# An antibody Fv against an NADH-quinone reductase

The target is an NADH-quinone reductase from Alteromonadaceae, possibly a single domain of it. The site spans its N-terminus, a short helix, and neighbouring strands and loops.

Target: MNKFYFRDIENDPVVINYLEVQSFEMNVYLVLICIGQRSGLVYDNEDKPMRFYSAGQIRELFAHCHVEKSVMKHDTPYDEMIGNPPKASHSVALPFTMALPY

Starting Fv: VH: QVQLQQSGAELARPGASVKLSCKASGYTFTDYEISWVKQRTGQGLEWIGENNPYLDKTYHNEKFRGKATLTADKSSSTAYVQLSSLTSEDSAVYFCARFDDDEGRVYWGQGTLVTVSA VL: DVLMTQTPLSLPVSLGDQASISCRSSQSLQNPLLKSPVEWYLQKPGQSPKLLIYKDSNRASGVPDRFSGSGSGTDFTLKISRVEAEDLGVYYCFQSTESTSTFGGGTKLEIK

Predicted complex (target, then binder):
């Protein structure tokens, strides 16, 4: 997958076809985006997946973008990784609004 | 080590369909797209398309839309290409590949020969 | 789809010569959101292609420093400073940034 550096997005009105908020333990979030037919995580200036700490932060930081579709996924427990996992262990994707409360 | 192991050679008649497989090992299957590449004898490389097993999304070279159907099975870490309505133009070697991850790491399957003859 | 026009189709050289292979894309590959990763591959008969250059100018592991890649926008070049016998084969440029991925038509590097 691609890397999308946040510094390249943060000041431009970017059209994002798909935005996925990935929720992890300890209120850590990652963001995966699609621009056209290319997809990948949003990265920080240290060349690491950018960490976000609330849904509100994500909405504010991407408020200048036009996001066509946005969802949130949570990791499922991966007990199935202890052997030959069955098909498609798969986080539930829930709608995620990009709208700011203000 | 990352490996892409492709299915064996196929002999088919015009008008039939064939489904080729590419089994991935040595990495987390859903972290990377799998691409398919066609090469006719003595000809260049043609990118057919790719499947993103995380998003369940497929992208095609427009030339192959309707000819090639790309799928993946996450539980077996296997990518597939199905070629439909076969003609002699479909006779080629078909490669699967995991292209560069910005670190200069590219992996190719060994190729599968498809022969279409009456 | 982005077209990659590769020239020349055949490049006869003597050993020790410099070789230059060109690729031109039908659209600019300078997208600041998607790094413009033009790659160069060498394919020898009966083998899968081998990566030489990635991200326009980075040599892959084990590739001699006589290989260099350059270019931006629509024009990309692979140079071999001194051709050796092991360099013979067919070279392909490849793009995967702006839309679907695309190979160039190939350049056969051959003696004489």
């Amino acid at each position: 997958m691609n890397k999308f550096y946040f510094r390249d997005i943060e000041n431009d009105p970017v059209v994002i076809n798909y935005l996925e908020v990935q929720s992890f333990e300890m209120n850590v979030y990652l963001v995966l985006i699609c621009i056209g037919q290319r997809s990948g995580l949003v990265y920080d200036n240290e060349d690491k997946p950018m960490r976000f700490y609330s849904a509100g932060q994500i909405r504010e930081l991407f408020a200048h973008c036009h996001v066509e579709k946005s969802v949130m996924k949570h990791d499922t427990p991966y007990d199935e990784m202890i052997g030959n996992p069955p098909k498609a262990s798969h986080s539930v994707a829930l709608p995620f609004t990009m709208a700011l409360p203000y | 080590q990352v490996q892409l192991q492709q299915s064996g050679a196929e002999l088919a008649r015009p008008g039939a369909s064939v489904k080729l497989s590419c089994k991935a090992s040595g990495y987390t299957f859903t972290d990377y797209e799998i691409s398919w590449v066609k090469q006719r004898t003595g000809q260049g490389l043609e990118w057919i398309g790719e499947n993103n097993p995380y998003l369940d999304k497929t992208y095609h070279n427009e030339k192959f839309r309707g000819k090639a159907t790309l799928t993946a099975d996450k539980s077996s870490s296997t990518a597939y290409v199905q070629l439909s309505s076969l003609t002699s133009e479909d006779s080629a070697v078909y490669f699967c590949a995991r292209f560069d991850d910005d670190e200069g790491r590219v992996y190719w399957g060994q190729g599968t020969l498809v022969t279409v003859s009456a | 789809d982005v077209l990659m026009t590769q020239t020349p189709l055949s490049l006869p050289v003597s050993l020790g010569d410099q070789a230059s292979i060109s690729c031109r894309s039908s659209q600019s590959l300078q997208n600041p959101l998607l790094k413009s990763p033009v790659e160069w591959y060498l394919q020898k008969p009966g083998q899968s292609p081998k990566l030489l250059i990635y991200k326009d100018s980075n040599r892959a592991s084990g590739v001699p420093d006589r290989f260099s890649g350059s270019g931006s926008g629509t024009d990309f070049t692979l140079k071999i400073s001194r051709v050796e016998a092991e360099d013979l084969g067919v070279y392909y440029c490849f793009q995967s940034t702006e839309s679907t991925s695309t190979f160039g038509g190939g350049t056969k590097l051959e003696i004489k």

Structures and effects on binding here are a model's plausible guesses, not measurements. HC and LC mark the antibody's heavy and light chains, each numbered sequentially; unprefixed residues are the target's. Each trial modifies the working design, the best so far, initially the starting Fv.

## The light-chain loops and CDR-H2

LC L34K with LC S96V underperforms in silico. LC Leu34 lies against Asn2, Phe4 and Arg38, whereas lysine only grazes Asn2. Position 96 also loses its backbone hydrogen bond to Arg38, so either substitution could be responsible.

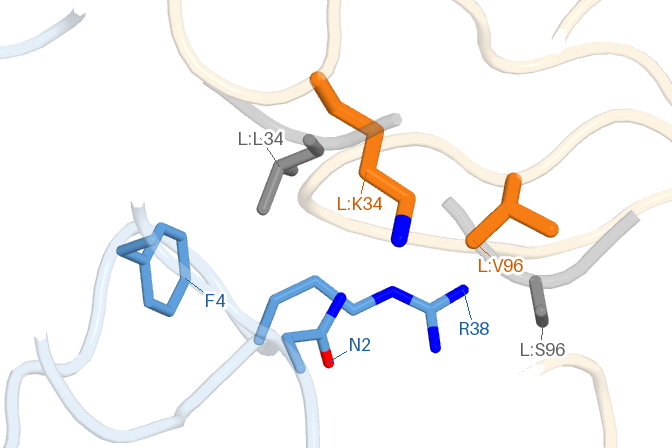
LC L34K and S96V near Asn2, Phe4 and Arg38, with old side chains gray, new ones orange and target residues blue. Here and below, any dashes link polar atoms that lie close in one sampled model; some don't hold up in repeat predictions, and the text doesn't count them.

HC Y54W with LC S99D gives a predicted loss. Tryptophan keeps the tyrosine's packing against Met1 and Leu32 but drops its hydrogen bonds to Glu20 and Gln22. LC Asp99 makes little contact, and the pose shifts.

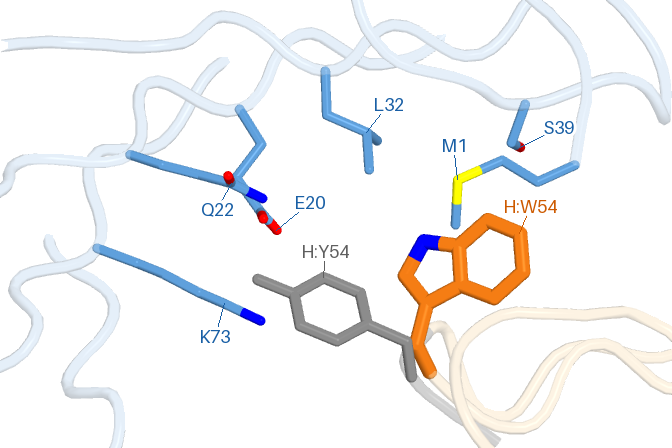
HC Y54W near Met1, Glu20, Gln22 and Leu32.

Pairing HC Y54W with LC T97Y is predicted to be very harmful. The model cannot place the antibody reliably. Added bulk at LC 97, beside Arg38, may compound the change in CDR-H2.

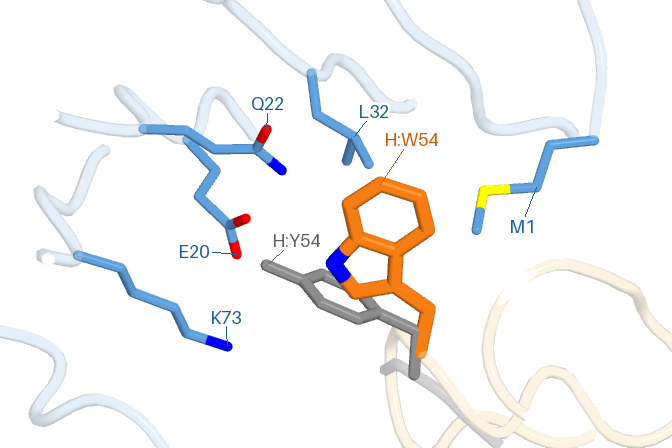
HC Y54W laid onto the earlier pose, near Glu20 and Leu32.

## Around the heavy-chain loops

HC E33D with HC F99Y underperforms badly, leaving no trustworthy pose. HC Glu33 hydrogen-bonds to the Met1 backbone, which a shorter aspartate might miss. HC Phe99 has no steady target contact to lose.

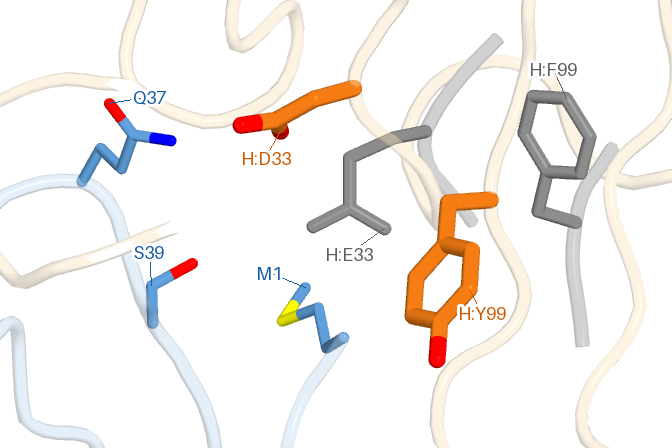
HC E33D and F99Y near Met1, Gln37 and Ser39.

HC L55S with HC Y59W brings a large predicted loss, and the docking becomes uncertain. Serine removes a leucine loosely touching Tyr18, Leu32 and Cys34, while tryptophan enlarges the ring resting on Gln37.

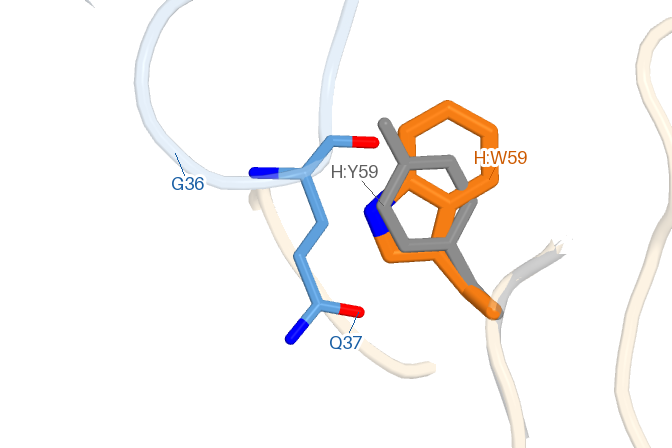
HC Y59W laid onto the earlier pose, beside Gly36 and Gln37.

HC Y54N with LC L33H is predicted to do serious harm. No dependable complex emerges, but both substitutions put polar groups where nonpolar surface meets the target: HC 54 against Leu32, LC 33 against Ile35.

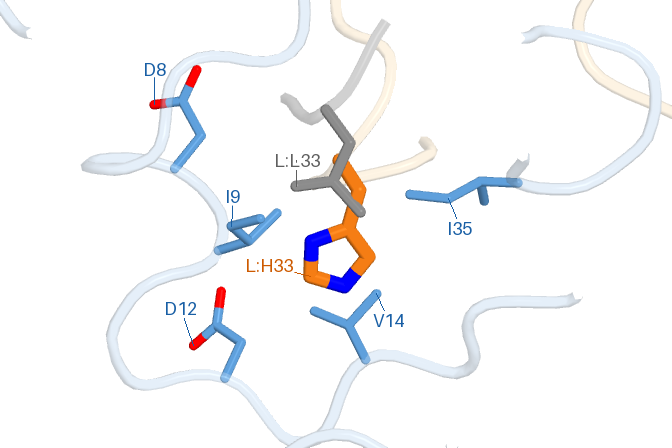
LC L33H near Asp8, Val14 and Ile35.

HC Y54F with HC D102E falls far behind in silico, again without a reliable pose. Phenylalanine lacks the hydroxyl that serves Glu20 and Gln22, a plausible cause, though lengthening the acid beside Lys3 may also matter.

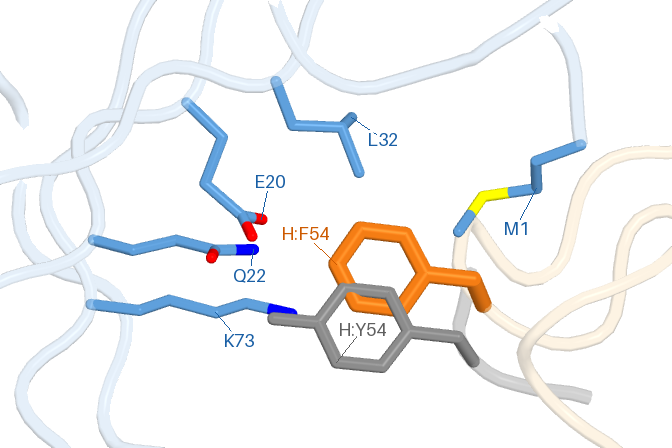
HC Y54F near Glu20, Gln22 and Leu32.

HC N52S with LC T100K is a predicted loss. The shorter serine gives up HC Asn52's hydrogen bond to Ser39. New bonds, including one from the LC Lys100 backbone to Gln37, apparently do not compensate.

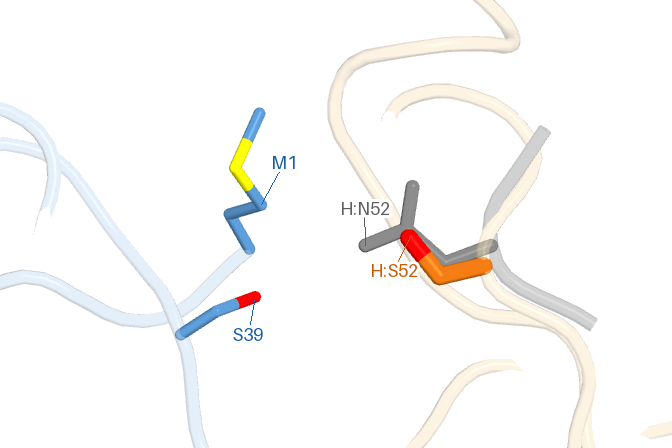
HC N52S near Met1 and Ser39.

HC D102R with LC T100I underperforms severely, and its placement is unresolved. Reversing the charge beside Lys3 could be repulsive; LC Thr100 has no steady target contact.

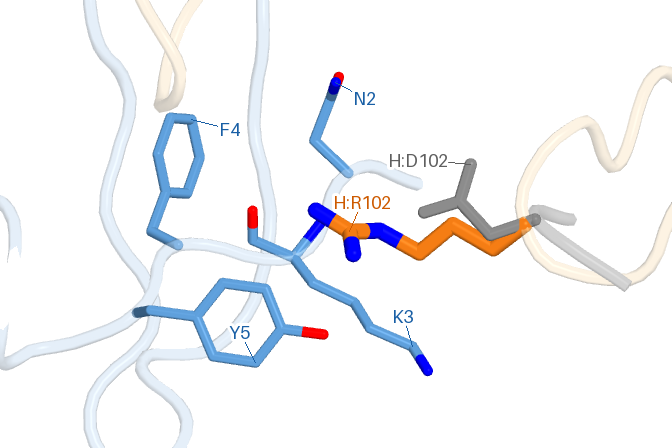
HC D102R laid onto the earlier pose, near Asn2 and Lys3.

## CDR-L3 and the heavy-chain contacts

HC Y32H with LC S96R outperforms the working design in silico, and both carry forward. HC His32 now brushes Met1, LC Arg96 retains the backbone bond to Arg38, and LC Glu98 gains a main-chain bond with Gln37. The contacts explain this poorly: the arginines bring like charges together, and the Gln37 bond also appears in the losing LC L34K/S96V variant.

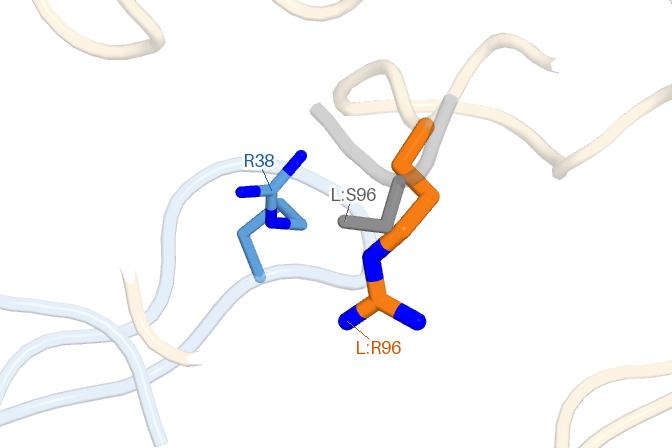
LC S96R beside Arg38.

HC Y54R with LC T97G yields a predicted gain, and both join the working design. In a shifted pose, HC Arg54 forms a salt bridge with Glu20 and lies against Tyr18 and Leu32, suiting a patch that mixes acidic and hydrophobic surface. LC Gly97 makes a backbone bond to Arg38, perhaps because losing the side chain allows a closer approach. HC Glu33 also pairs with Arg38.

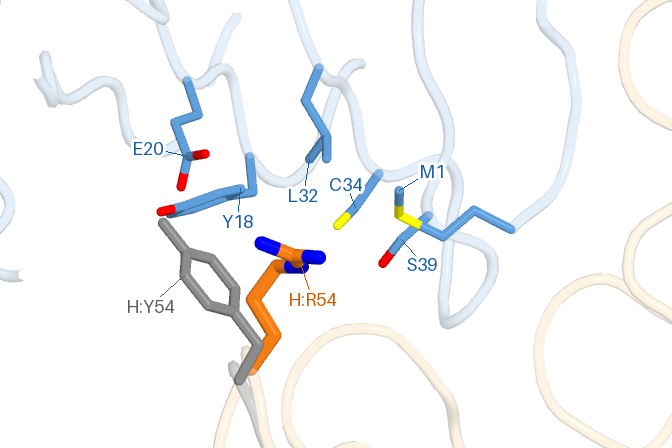
HC Y54R near Tyr18, Glu20 and Leu32, with the old binder laid onto the new pose.

HC D31A with LC G97R produces a large predicted loss. Alanine retains little of HC Asp31's packing against Met1. LC Arg97 keeps the backbone bond to Arg38, but adds another positive charge nearby.

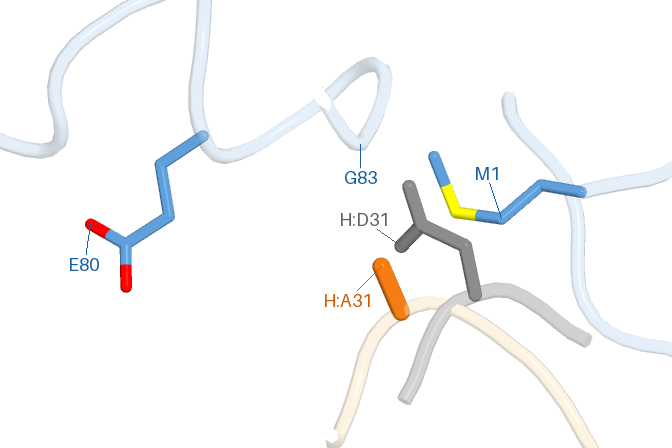
HC D31A near Met1, Glu80 and Gly83.

## CDR-L1 and the target's N-terminal region

LC P32V with LC L33G is predicted to be harmful. LC Val32 reaches Val14, but glycine abandons the leucine's contacts with Asp8, Val14 and Ile35, and LC Leu34 leaves Phe4. Lost hydrophobic packing is a likely cost.

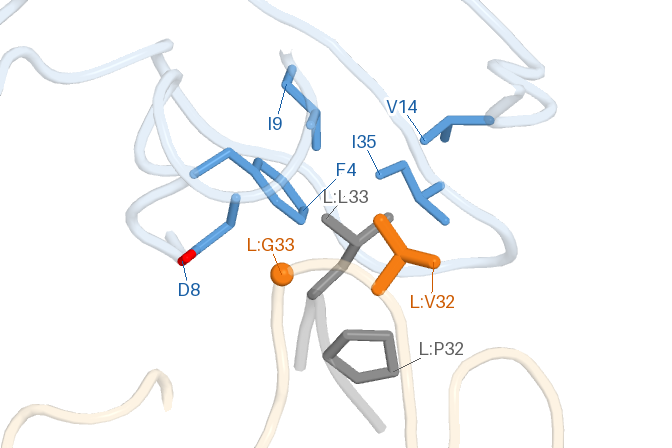
LC P32V and L33G near Phe4, Asp8, Val14 and Ile35.

HC D102E with LC G97E underperforms in silico. HC Glu102 still bonds to the Lys3 backbone but loses the aspartate's hydrogen bond to Asn2, and HC Asp101 slips off Met1. LC Glu97 preserves the Arg38 bond, so the visible damage lies in CDR-H3.

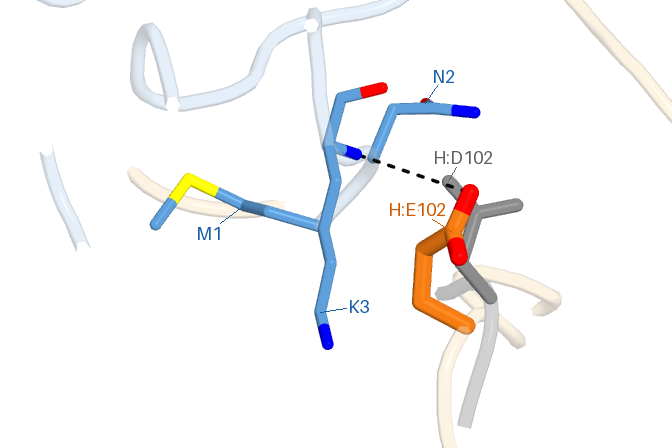
HC D102E near Met1, Asn2 and Lys3.

## The strands and the Gln37 loop

HC R54V with LC G97Y incurs a large predicted loss. Valine touches Tyr18 and Cys34 but cannot pair with Glu20. LC Tyr97 loses the backbone bond to Arg38, and HC Glu33's salt bridge to that residue goes too.

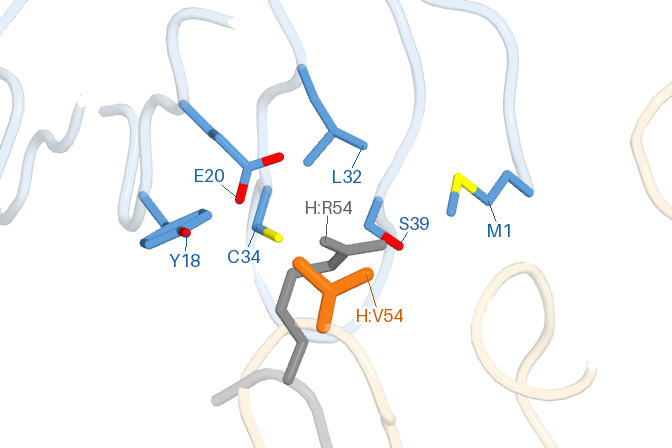
HC R54V near Tyr18, Glu20, Leu32 and Cys34.

HC E33H with HC Y59F is predicted to be helpful, and the working design takes both. HC His33 hydrogen-bonds to Ser39 and the Gln37 backbone while resting against Gln37 and Arg38. HC Phe59 extends its contact from Gln37 to Gly36, and HC Trp47 and LC Arg96 also engage Gln37. HC 33 and HC 50 lose their salt bridges to Arg38, suggesting that close fit here can outweigh charge pairing.

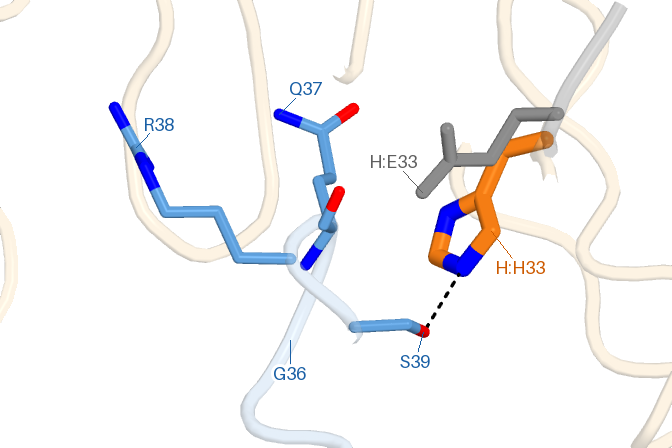
HC E33H beside Gly36, Gln37, Arg38 and Ser39.

LC P32K with LC L33V is predicted to be harmless but no better, and is not retained. LC Lys32 settles against Asp8, and LC Val33 trades Val14 and Ile35 for Phe4. LC Leu34 picks up Ile35, which may preserve enough packing.

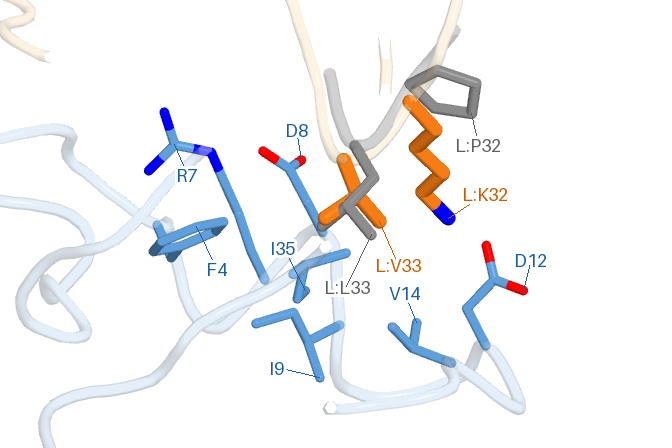
LC P32K and L33V near Phe4, Asp8, Val14 and Ile35.

HC D31V with LC G97Q gives a predicted loss. HC Val31 keeps Met1 and adds Gly83, but LC Gln97 loses glycine's backbone bonds to Gln37 and Arg38, and LC Leu33 leaves Ile35. The light-chain losses probably dominate.

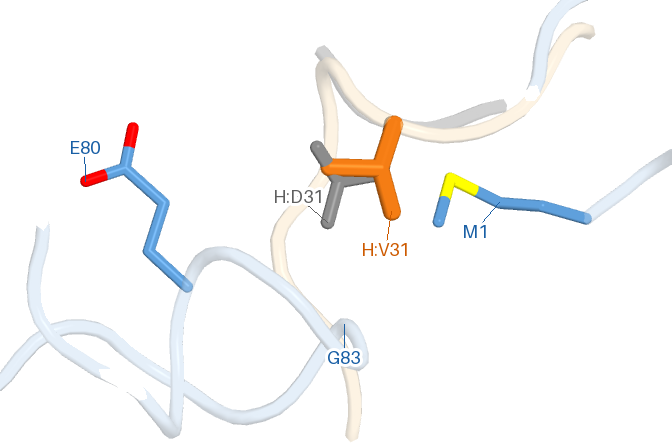
HC D31V near Met1, Glu80 and Gly83.

## What the target wants

The best design carries HC Y32H, E33H, Y54R and Y59F with LC S96R and T97G. It far outperforms the start in silico, with a confidently modelled interface.

Final Fv: VH: QVQLQQSGAELARPGASVKLSCKASGYTFTDHHISWVKQRTGQGLEWIGENNPRLDKTFHNEKFRGKATLTADKSSSTAYVQLSSLTSEDSAVYFCARFDDDEGRVYWGQGTLVTVSA VL: DVLMTQTPLSLPVSLGDQASISCRSSQSLQNPLLKSPVEWYLQKPGQSPKLLIYKDSNRASGVPDRFSGSGSGTDFTLKISRVEAEDLGVYYCFQRGESTSTFGGGTKLEIK

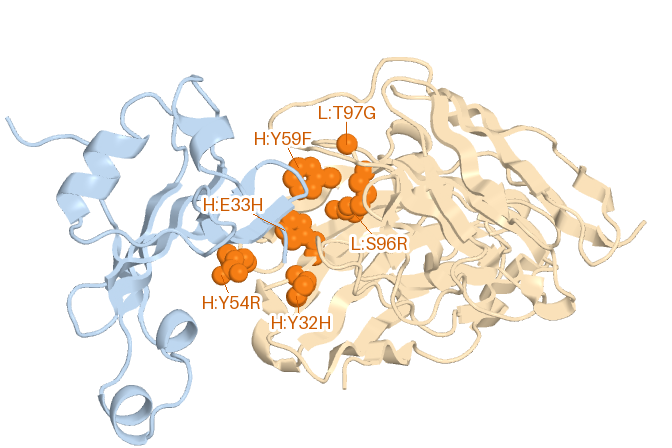
The final complex, target pale blue and binder pale orange, with side chains that differ from the start as orange spheres.

Every substitution was tried in a pair, so individual preferences are inferences. The predictions favor a close fit around Gly36 to Ser39: a hydrogen-bonding ring at HC 33, phenylalanine at HC 59, and CDR-L3 backbone bonds, with glycine at LC 97. Arginine at LC 96 is accommodated despite nearby Arg38.

They also favor a long polar side chain at HC 54, preferably arginine, that reaches Glu20 while covering Tyr18 and Leu32. Met1 to Lys3 are held by HC His32 and the acidic HC Asp31, Asp101, Asp102 and Glu103. CDR-L1 should supply hydrophobic residues at LC 33 and 34, with LC Lys35 pairing with Asp8.

The predictions argue against losing the polar link to Glu20, adding bulk at LC 97, lengthening or reversing the acid at HC 102, and stripping CDR-L1 of its hydrophobic side chains.